The binder in this run covers a surface of UPF0235 protein EPN42_14105, a bacterial protein, made up of one face of a helix and a neighbouring strand and loop. It is a nanobody (VHH) of 117 residues. Every reported effect rests on a computed model of the complex, so neither structures nor outcomes are measurements.

Target sequence: MCTSACSRTPPSAPESRSERLLRVHVRPGARAECVSVTDDGGLLVATRARAVDGRANEAVRRLVAQAAGVPLREVLLVHGERSRTKLLQIANLTPQEALANVERNSR

Starting nanobody: QVQLVESGGGLVQPGGSLRLSCAASRSVSNIDLMGWYRQAPGKERESVASHLRSGRTAYADSVKGRFTISRDNAKNTVYLQMNSLKPEDTAVYYCTTYARGQSGLSWGQGTQVTVSS

Structure prediction before any mutation:
Amino acid sequence: MCTSACSRTPPSAPESRSERLLRVHVRPGARAECVSVTDDGGLLVATRARAVDGRANEAVRRLVAQAAGVPLREVLLVHGERSRTKLLQIANLTPQEALANVERNSR
Amino acid sequence: QVQLVESGGGLVQPGGSLRLSCAASRSVSNIDLMGWYRQAPGKERESVASHLRSGRTAYADSVKGRFTISRDNAKNTVYLQMNSLKPEDTAVYYCTTYARGQSGLSWGQGTQVTVSS
């Protein structure tokens, strides 16, 4: 476990991105699929996938990757596999970059 | 490439207010986001507030209702009005921008905010 070493080294800008987790609120079983920015600094993801068949997680990763303009392989589900509130990590984007990309690409 | 200059930090008592400013050192067109991160001693850096090109704002839960981000598009300047400050708001505050053509966020050098009796 790497908790104490990480917490004691202050990151330097611009290469430090220690807060890299993006909060995603999921609406499964939606009629239409969309991704939008929320006022808590995360994303809302509406997906046709139903939570019960286990495909919602894959659909969320795909929709986020498409909306943020990144390869699917860069989008990792870190927490909330069984929750409508998930934490994702995008390998090469901070949360702020992801918000900007999603909004730009939605127009 | 874009240089960011923060100002307005300092020492303030709990319950007080500060207004942070951040200006690009030169003109930056097509800025998609201006925002703020902060890093408290011994903690990971966290996003505090974002102002998107559309005018949408977003805030960390810990600052909602107390902090207000605003942007002056003509000056490429973002402001963070911080009210009802608490000791837990003590941190270095970093201005951020994300513009078309950038490979990542641009970061300021940071300004210290200290909330203490």

Residues are numbered sequentially along each chain, without an antibody numbering scheme, and all mutations are in the binder. At the start, CDR1, CDR3 and part of the framework lie along the target helix from Q96 to R104. CDR2 reaches from that helix across to target V37 and D39.

## Variant 1: R100→L + G104→S

For the R100→L + G104→S variant, the predicted strength of binding shrinks sharply. Both positions are in CDR3, where R100 packs against target R104 despite their like charges and G104 only grazes target E97. Leucine removes the charge conflict, while serine restricts a flexible backbone. The variant has no reliable placement on the target, so the cost cannot be traced to either change.

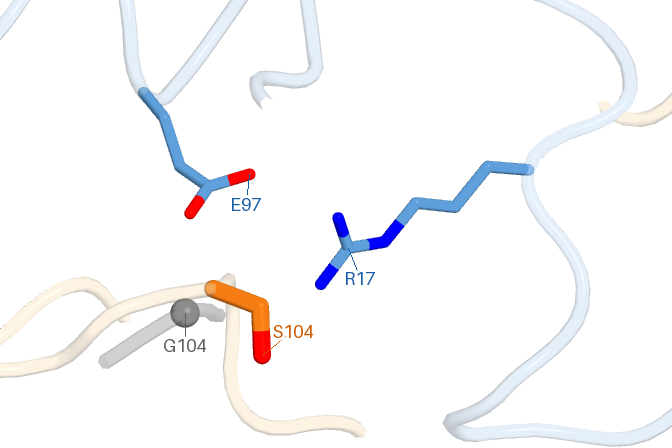
G104→S overlaid on the earlier pose near target R17 and E97, with the old side chain gray, the new one orange and target residues blue. Here and below, any dashes link polar atoms that lie close in one sampled model; the text follows the consensus of the predictions, so the two can differ.

## Variant 2: S50→L + Y59→H

The predicted effect of S50→L + Y59→H on binding is strongly detrimental, and no dependable pose emerges. In CDR2 of the starting design, S50 hydrogen-bonds to target Q96, and Y59 pairs backbone to backbone with target D39. Histidine could in principle keep a backbone bond, whereas leucine has no hydroxyl and needs more room. Position 50 is thus a plausible but unproven source of the loss.

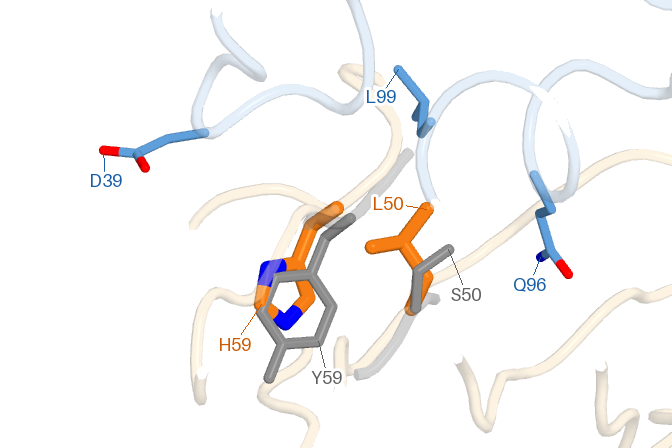
S50→L and Y59→H with target D39, Q96 and L99.

## Variant 3: R100→G + S103→A

When R100→G + S103→A is applied, the model expects contact with the target to weaken greatly. Glycine gives up both the packing and the repulsion between binder R100 and target R104. Alanine removes a CDR3 hydroxyl from a residue that hardly reaches target E97. The resulting pose is uncertain, and the old contacts do not explain so large a loss.

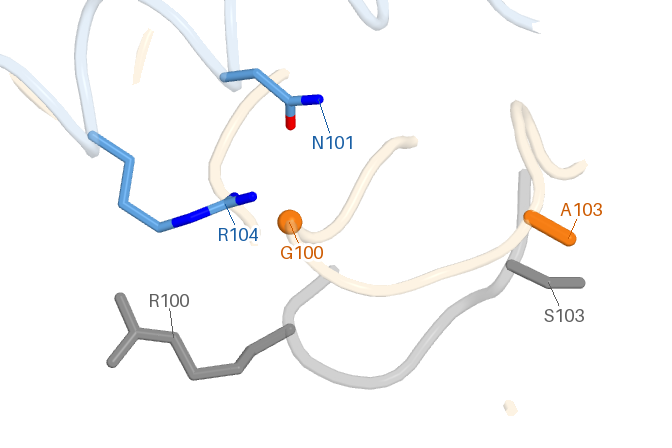
R100→G and S103→A overlaid on the earlier pose near target N101 and R104.

## Variant 4: G35→F + S54→G

With G35→F + S54→G, the binder is predicted to hold the target far less firmly. G35 in CDR1 sits at the edge of contact with target Q96, where a phenyl ring may not fit. In CDR2, glycine removes the hydroxyl of S54, which hydrogen-bonds to target E103. Either could matter, but the model offers no trustworthy complex in which to check.

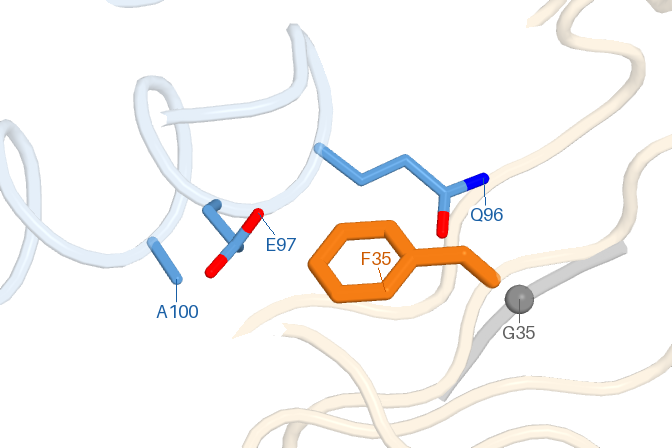
G35→F overlaid on the earlier pose near target Q96, E97 and A100.

## Variant 5: T96→L + L105→H

For the T96→L + L105→H variant, computed binding strength falls steeply, and the binder finds no well-defined position. In the starting CDR3, T96 hydrogen-bonds to target Q96, and L105 rests on target T94, Q96 and E97. The mutations replace a polar partner with hydrocarbon and an aliphatic contact with a polar ring. Together they may disturb the fit around the start of the target helix.

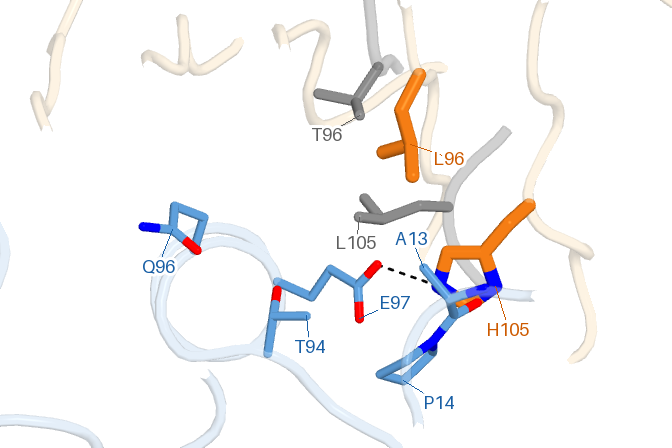
T96→L and L105→H with target A13, P14, T94, Q96 and E97.

## Variant 6: L33→I + A58→Y

The modelled effect of L33→I + A58→Y is highly unfavorable. L33 in CDR1 packs on target Q96 and A100, and A58 in CDR2 lies against target D39. Isoleucine moves the side-chain branch closer to the backbone, while tyrosine adds a large ring with a polar tip. With no convincing pose, these effects cannot be separated, and the starting sequence remains the best design so far.

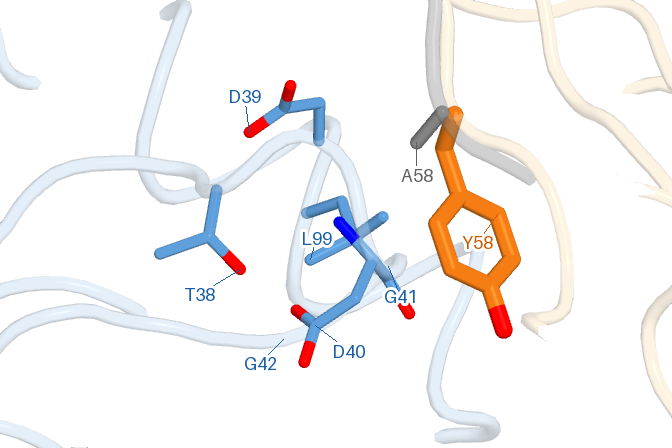
A58→Y overlaid on the earlier pose near target T38 to G42 and L99.

## Variant 7: A58→F + S103→T

When A58→F + S103→T is applied, predicted contact with the target strengthens. Where alanine touches target D39, F58 packs on target D40, G41 and L99. The ring probably suits the flat backbone around a glycine and the nonpolar leucine beside it. T103 makes no consistent contact, which suggests, without isolating it, that F58 is the main contributor.

The pose also shifts. Binder R56 gains a salt bridge to target E103, and binder Y98 gains packing on target N101. Binder L33 loses target A100, and framework residues W36 and Y37 lose contacts with target Q96. Both mutations are carried forward.

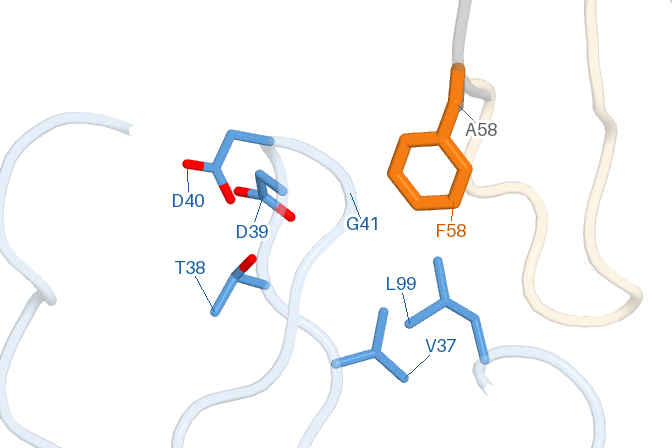
A58→F with target V37 to G41 and L99, the old binder overlaid on the new pose.

## Variant 8: L33→F + F58→Y

With L33→F + F58→Y, the modelled binder holds the target much less firmly than the best design so far and lacks a reliable pose. Phenylalanine enlarges the CDR1 residue resting on target Q96. Tyrosine adds a hydroxyl to the ring lying on target D40, G41 and L99, where it may be costly to bury. However, both variants containing Y58 also alter binder L33, so the hydroxyl cannot be singled out.

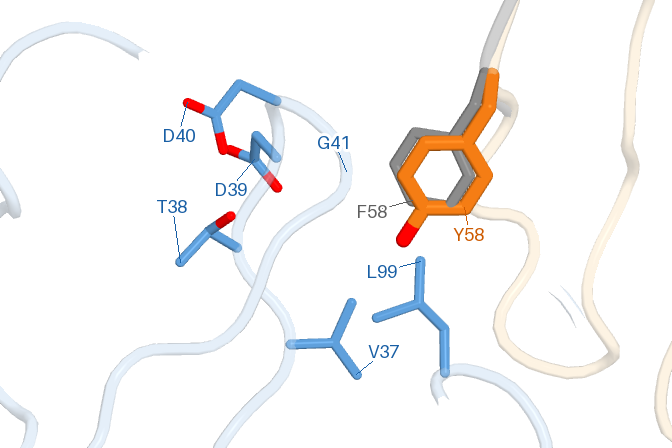
F58→Y overlaid on the earlier pose near target V37 to G41 and L99.

## Variant 9: S50→R + G104→F

For the S50→R + G104→F variant, expected binding strength drops markedly. In the best design so far, binder S50 and G104 only brush target Q96 and E97, respectively. Both replacements are much larger, and the model cannot place the variant with confidence. Crowding against the helix is a reasonable inference, since a light contact need not mean there is space to fill.

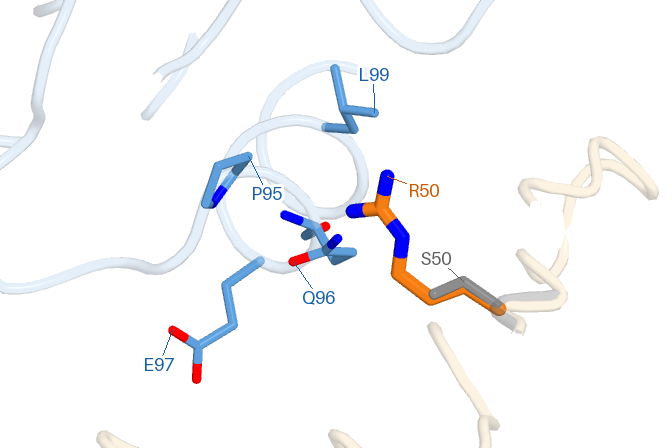
S50→R overlaid on the earlier pose near target P95, Q96, E97 and L99.

## Variant 10: G104→S + L105→Y

The computed effect of G104→S + L105→Y on binding is detrimental. Binder L105 packs on target E97 and forms a backbone hydrogen bond to it, whereas Y105 packs on target P11 instead. S104 has no stable contact. In the shifted pose, binder L33 gains packing on target E97 and binder L52 on target L99, but binder R53 approaches the like-charged target R104. The lost CDR3 hydrogen bond and new repulsion may outweigh the added packing.

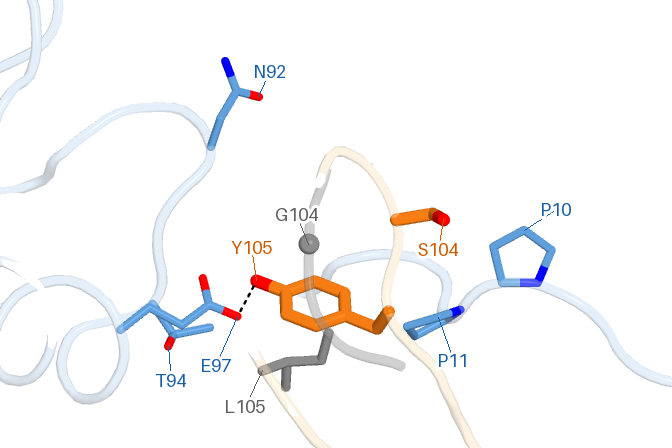
G104→S and L105→Y with target P10, P11, N92, T94 and E97, the old binder overlaid on the new pose.

## Variant 11: L52→Y + R56→G

When L52→Y + R56→G is applied, contact with the target should weaken greatly, according to the model. In CDR2, L52 packs on target A100 and E103. R56 packs on target V37, hydrogen-bonds to its backbone and forms salt bridges with target D39 and E103.

The variant adopts a different pose, with Y52 bonding to the backbone of target L77 and packing on target L77 and E81. G56 scarcely meets target E81. Removing the positive anchor while enlarging its neighbour probably leaves CDR2 unsuited to the original site.

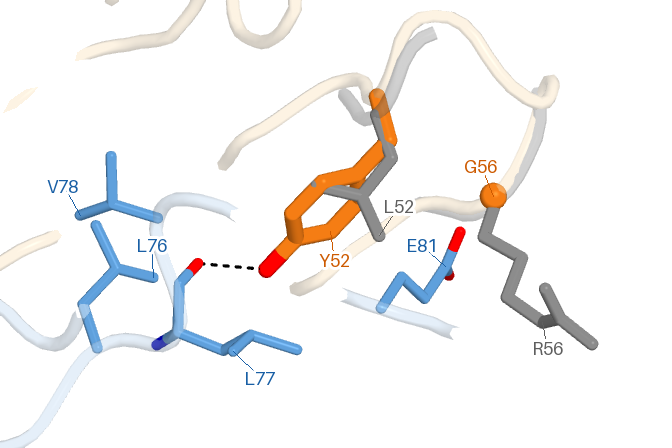
L52→Y and R56→G with target L76, L77, V78 and E81, the old binder overlaid on the new pose.

## Variant 12: L33→Q + R53→L

With L33→Q + R53→L, the binder's predicted hold on the target is far weaker, and its placement is unresolved. Glutamine puts an amide where binder L33 packs on target Q96. Leucine removes the charge of R53, a CDR2 residue in only marginal contact with target E103. Losing the nonpolar fit at position 33 may matter, although that mutation is not tested alone.

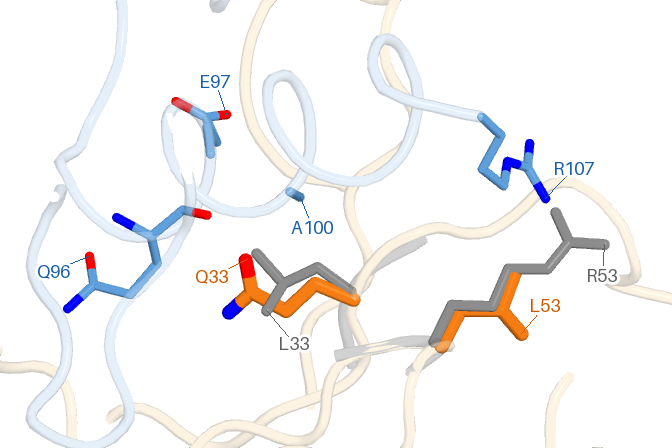
L33→Q and R53→L overlaid on the earlier pose near target Q96, E97, A100 and R107.

## Variant 13: S50→T + R56→K

For the S50→T + R56→K variant, the predicted strength of binding grows. Threonine keeps a hydroxyl and adds a methyl group, turning a glancing contact with target Q96 into packing. This modest enlargement seems to fit where leucine and arginine may be too large.

K56 retains the packing on target V37 and the salt bridge to target E103. It gives up the hydrogen bond to the V37 backbone and the salt bridge to target D39, which therefore appear dispensable here. Binder L33 also regains target A100. Both mutations are kept, with their individual shares unknown.

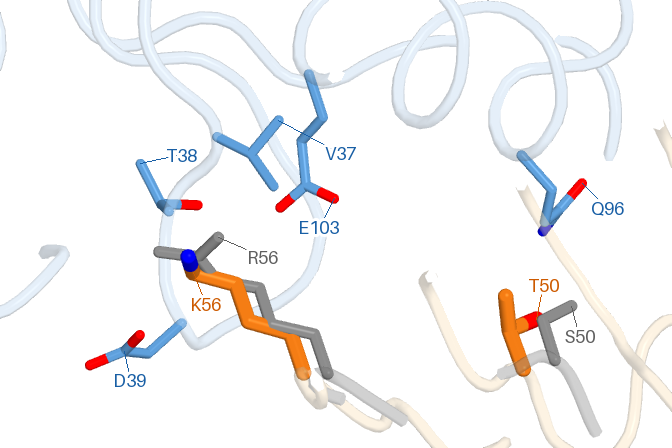
S50→T and R56→K with target V37, T38, D39, Q96 and E103.

## Variant 14: R100→G + L105→S

The predicted effect of R100→G + L105→S on binding is favorable, and this becomes the best design so far. G100 only skims target N101 and R104, removing a close approach of two positive charges. S105 keeps the backbone hydrogen bond to target E97 and trades leucine's packing for a side-chain hydrogen bond, a natural match for a carboxylate.

R100→G also appears in variant 3, which fares poorly with a different partner mutation and background. Relief of repulsion is therefore no guarantee of a gain by itself.

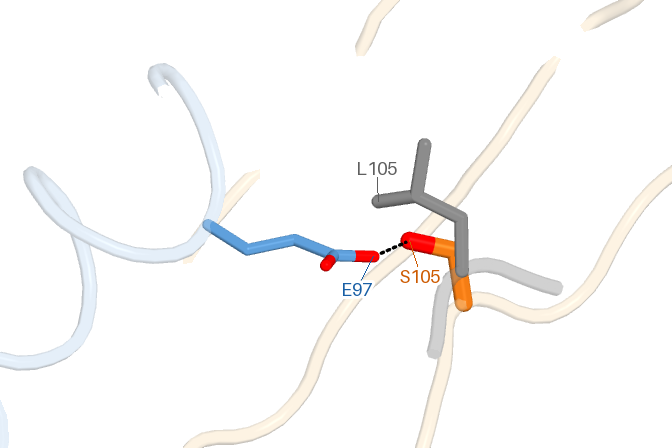
L105→S with target E97.

## Variant 15: L33→V + R53→S

When L33→V + R53→S is applied, modelled contact with the target weakens substantially. V33 still packs on target Q96 and A100, and S53 withdraws a positive charge from near target R107 without making a lasting contact of its own. Both changes look harmless locally. Elsewhere, binder D32 loses packing on target R104 and binder L52 on target E103, suggesting a looser fit along the helix.

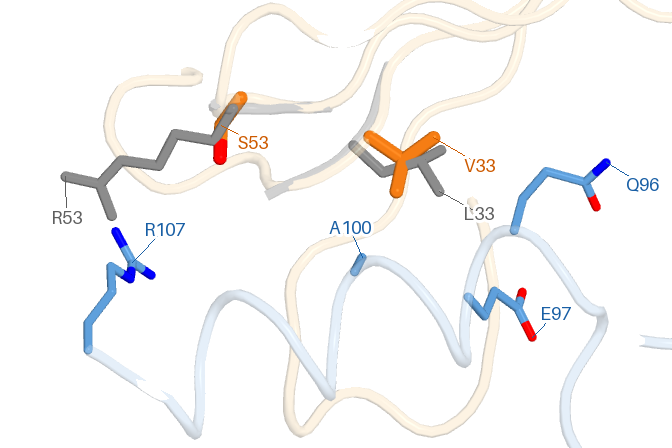
L33→V and R53→S with target Q96, E97, A100 and R107.

## Variant 16: D32→S + L33→V

With D32→S + L33→V, the binder is expected to hold the target much less firmly. In CDR1, D32 packs on target R104 and forms a salt bridge with it, while the neutral S32 makes only faint contact with target A100 and R104. The pose shifts, and V33 keeps target A100 but loses target Q96. The missing charge pair is a likely contributor, although V33 is shared with the preceding large loss.

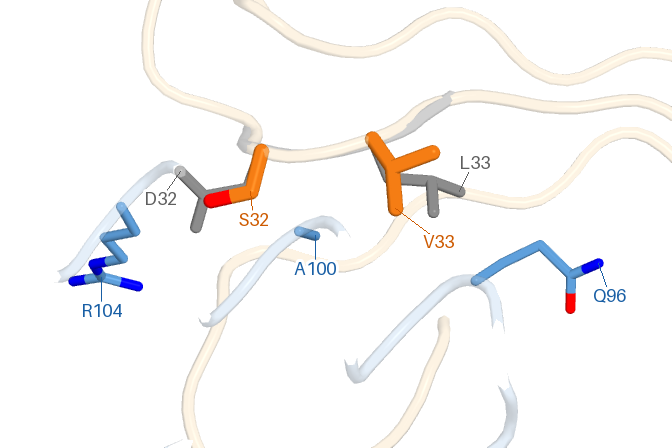
D32→S and L33→V with target Q96, A100 and R104, the old binder overlaid on the new pose.

## The final design and the target's preferences

The best design overall is variant 14, which carries S50→T + R56→K + A58→F + R100→G + S103→T + L105→S. It is predicted to bind far better than the starting nanobody, and its interface is modelled with confidence.

Final sequence: QVQLVESGGGLVQPGGSLRLSCAASRSVSNIDLMGWYRQAPGKERESVATHLRSGKTFYADSVKGRFTISRDNAKNTVYLQMNSLKPEDTAVYYCTTYAGGQTGSSWGQGTQVTVSS

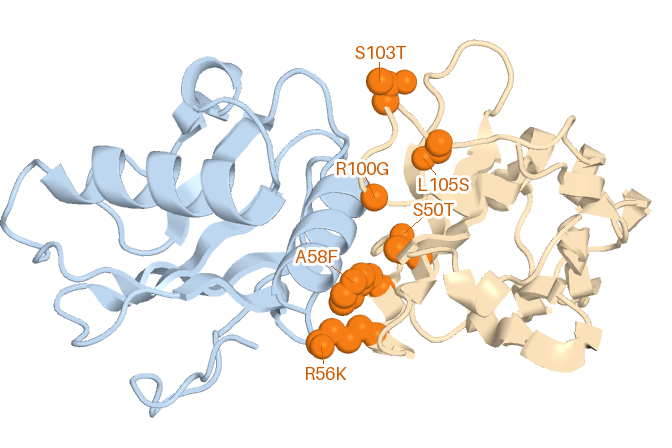
The final complex, with the target pale blue, the binder pale orange and side chains that differ from the start as orange spheres.

The predictions favor a binder that combines nonpolar packing with polar partners along the target helix. Binder L33 and L52 cover target A100, and Y98 lies across target E97, A100 and N101, hydrogen-bonding to the last. Target Q96 accepts compact packing from binder T50 and a hydrogen bond from binder Y37. Beside the helix, the favored residue at binder position 58 is phenylalanine, spanning target D39 to G41 and L99.

The target's charged residues are best met by complementary groups. Target R104 pairs with an acid at binder position 32. Target E103 takes a long positive side chain at position 56 and a hydroxyl at 54, while target E97 takes a small hydrogen-bond donor at 105.

The predictions disfavor bulky residues at binder positions 35, 50 and 105, tyrosine at 52 or 58, and removal of the charge at 32 or 56. Every variant that replaces binder L33 or G104 also fares worse. Because all mutations come in pairs, these preferences are inferences from combinations, and each may depend on the surrounding sequence.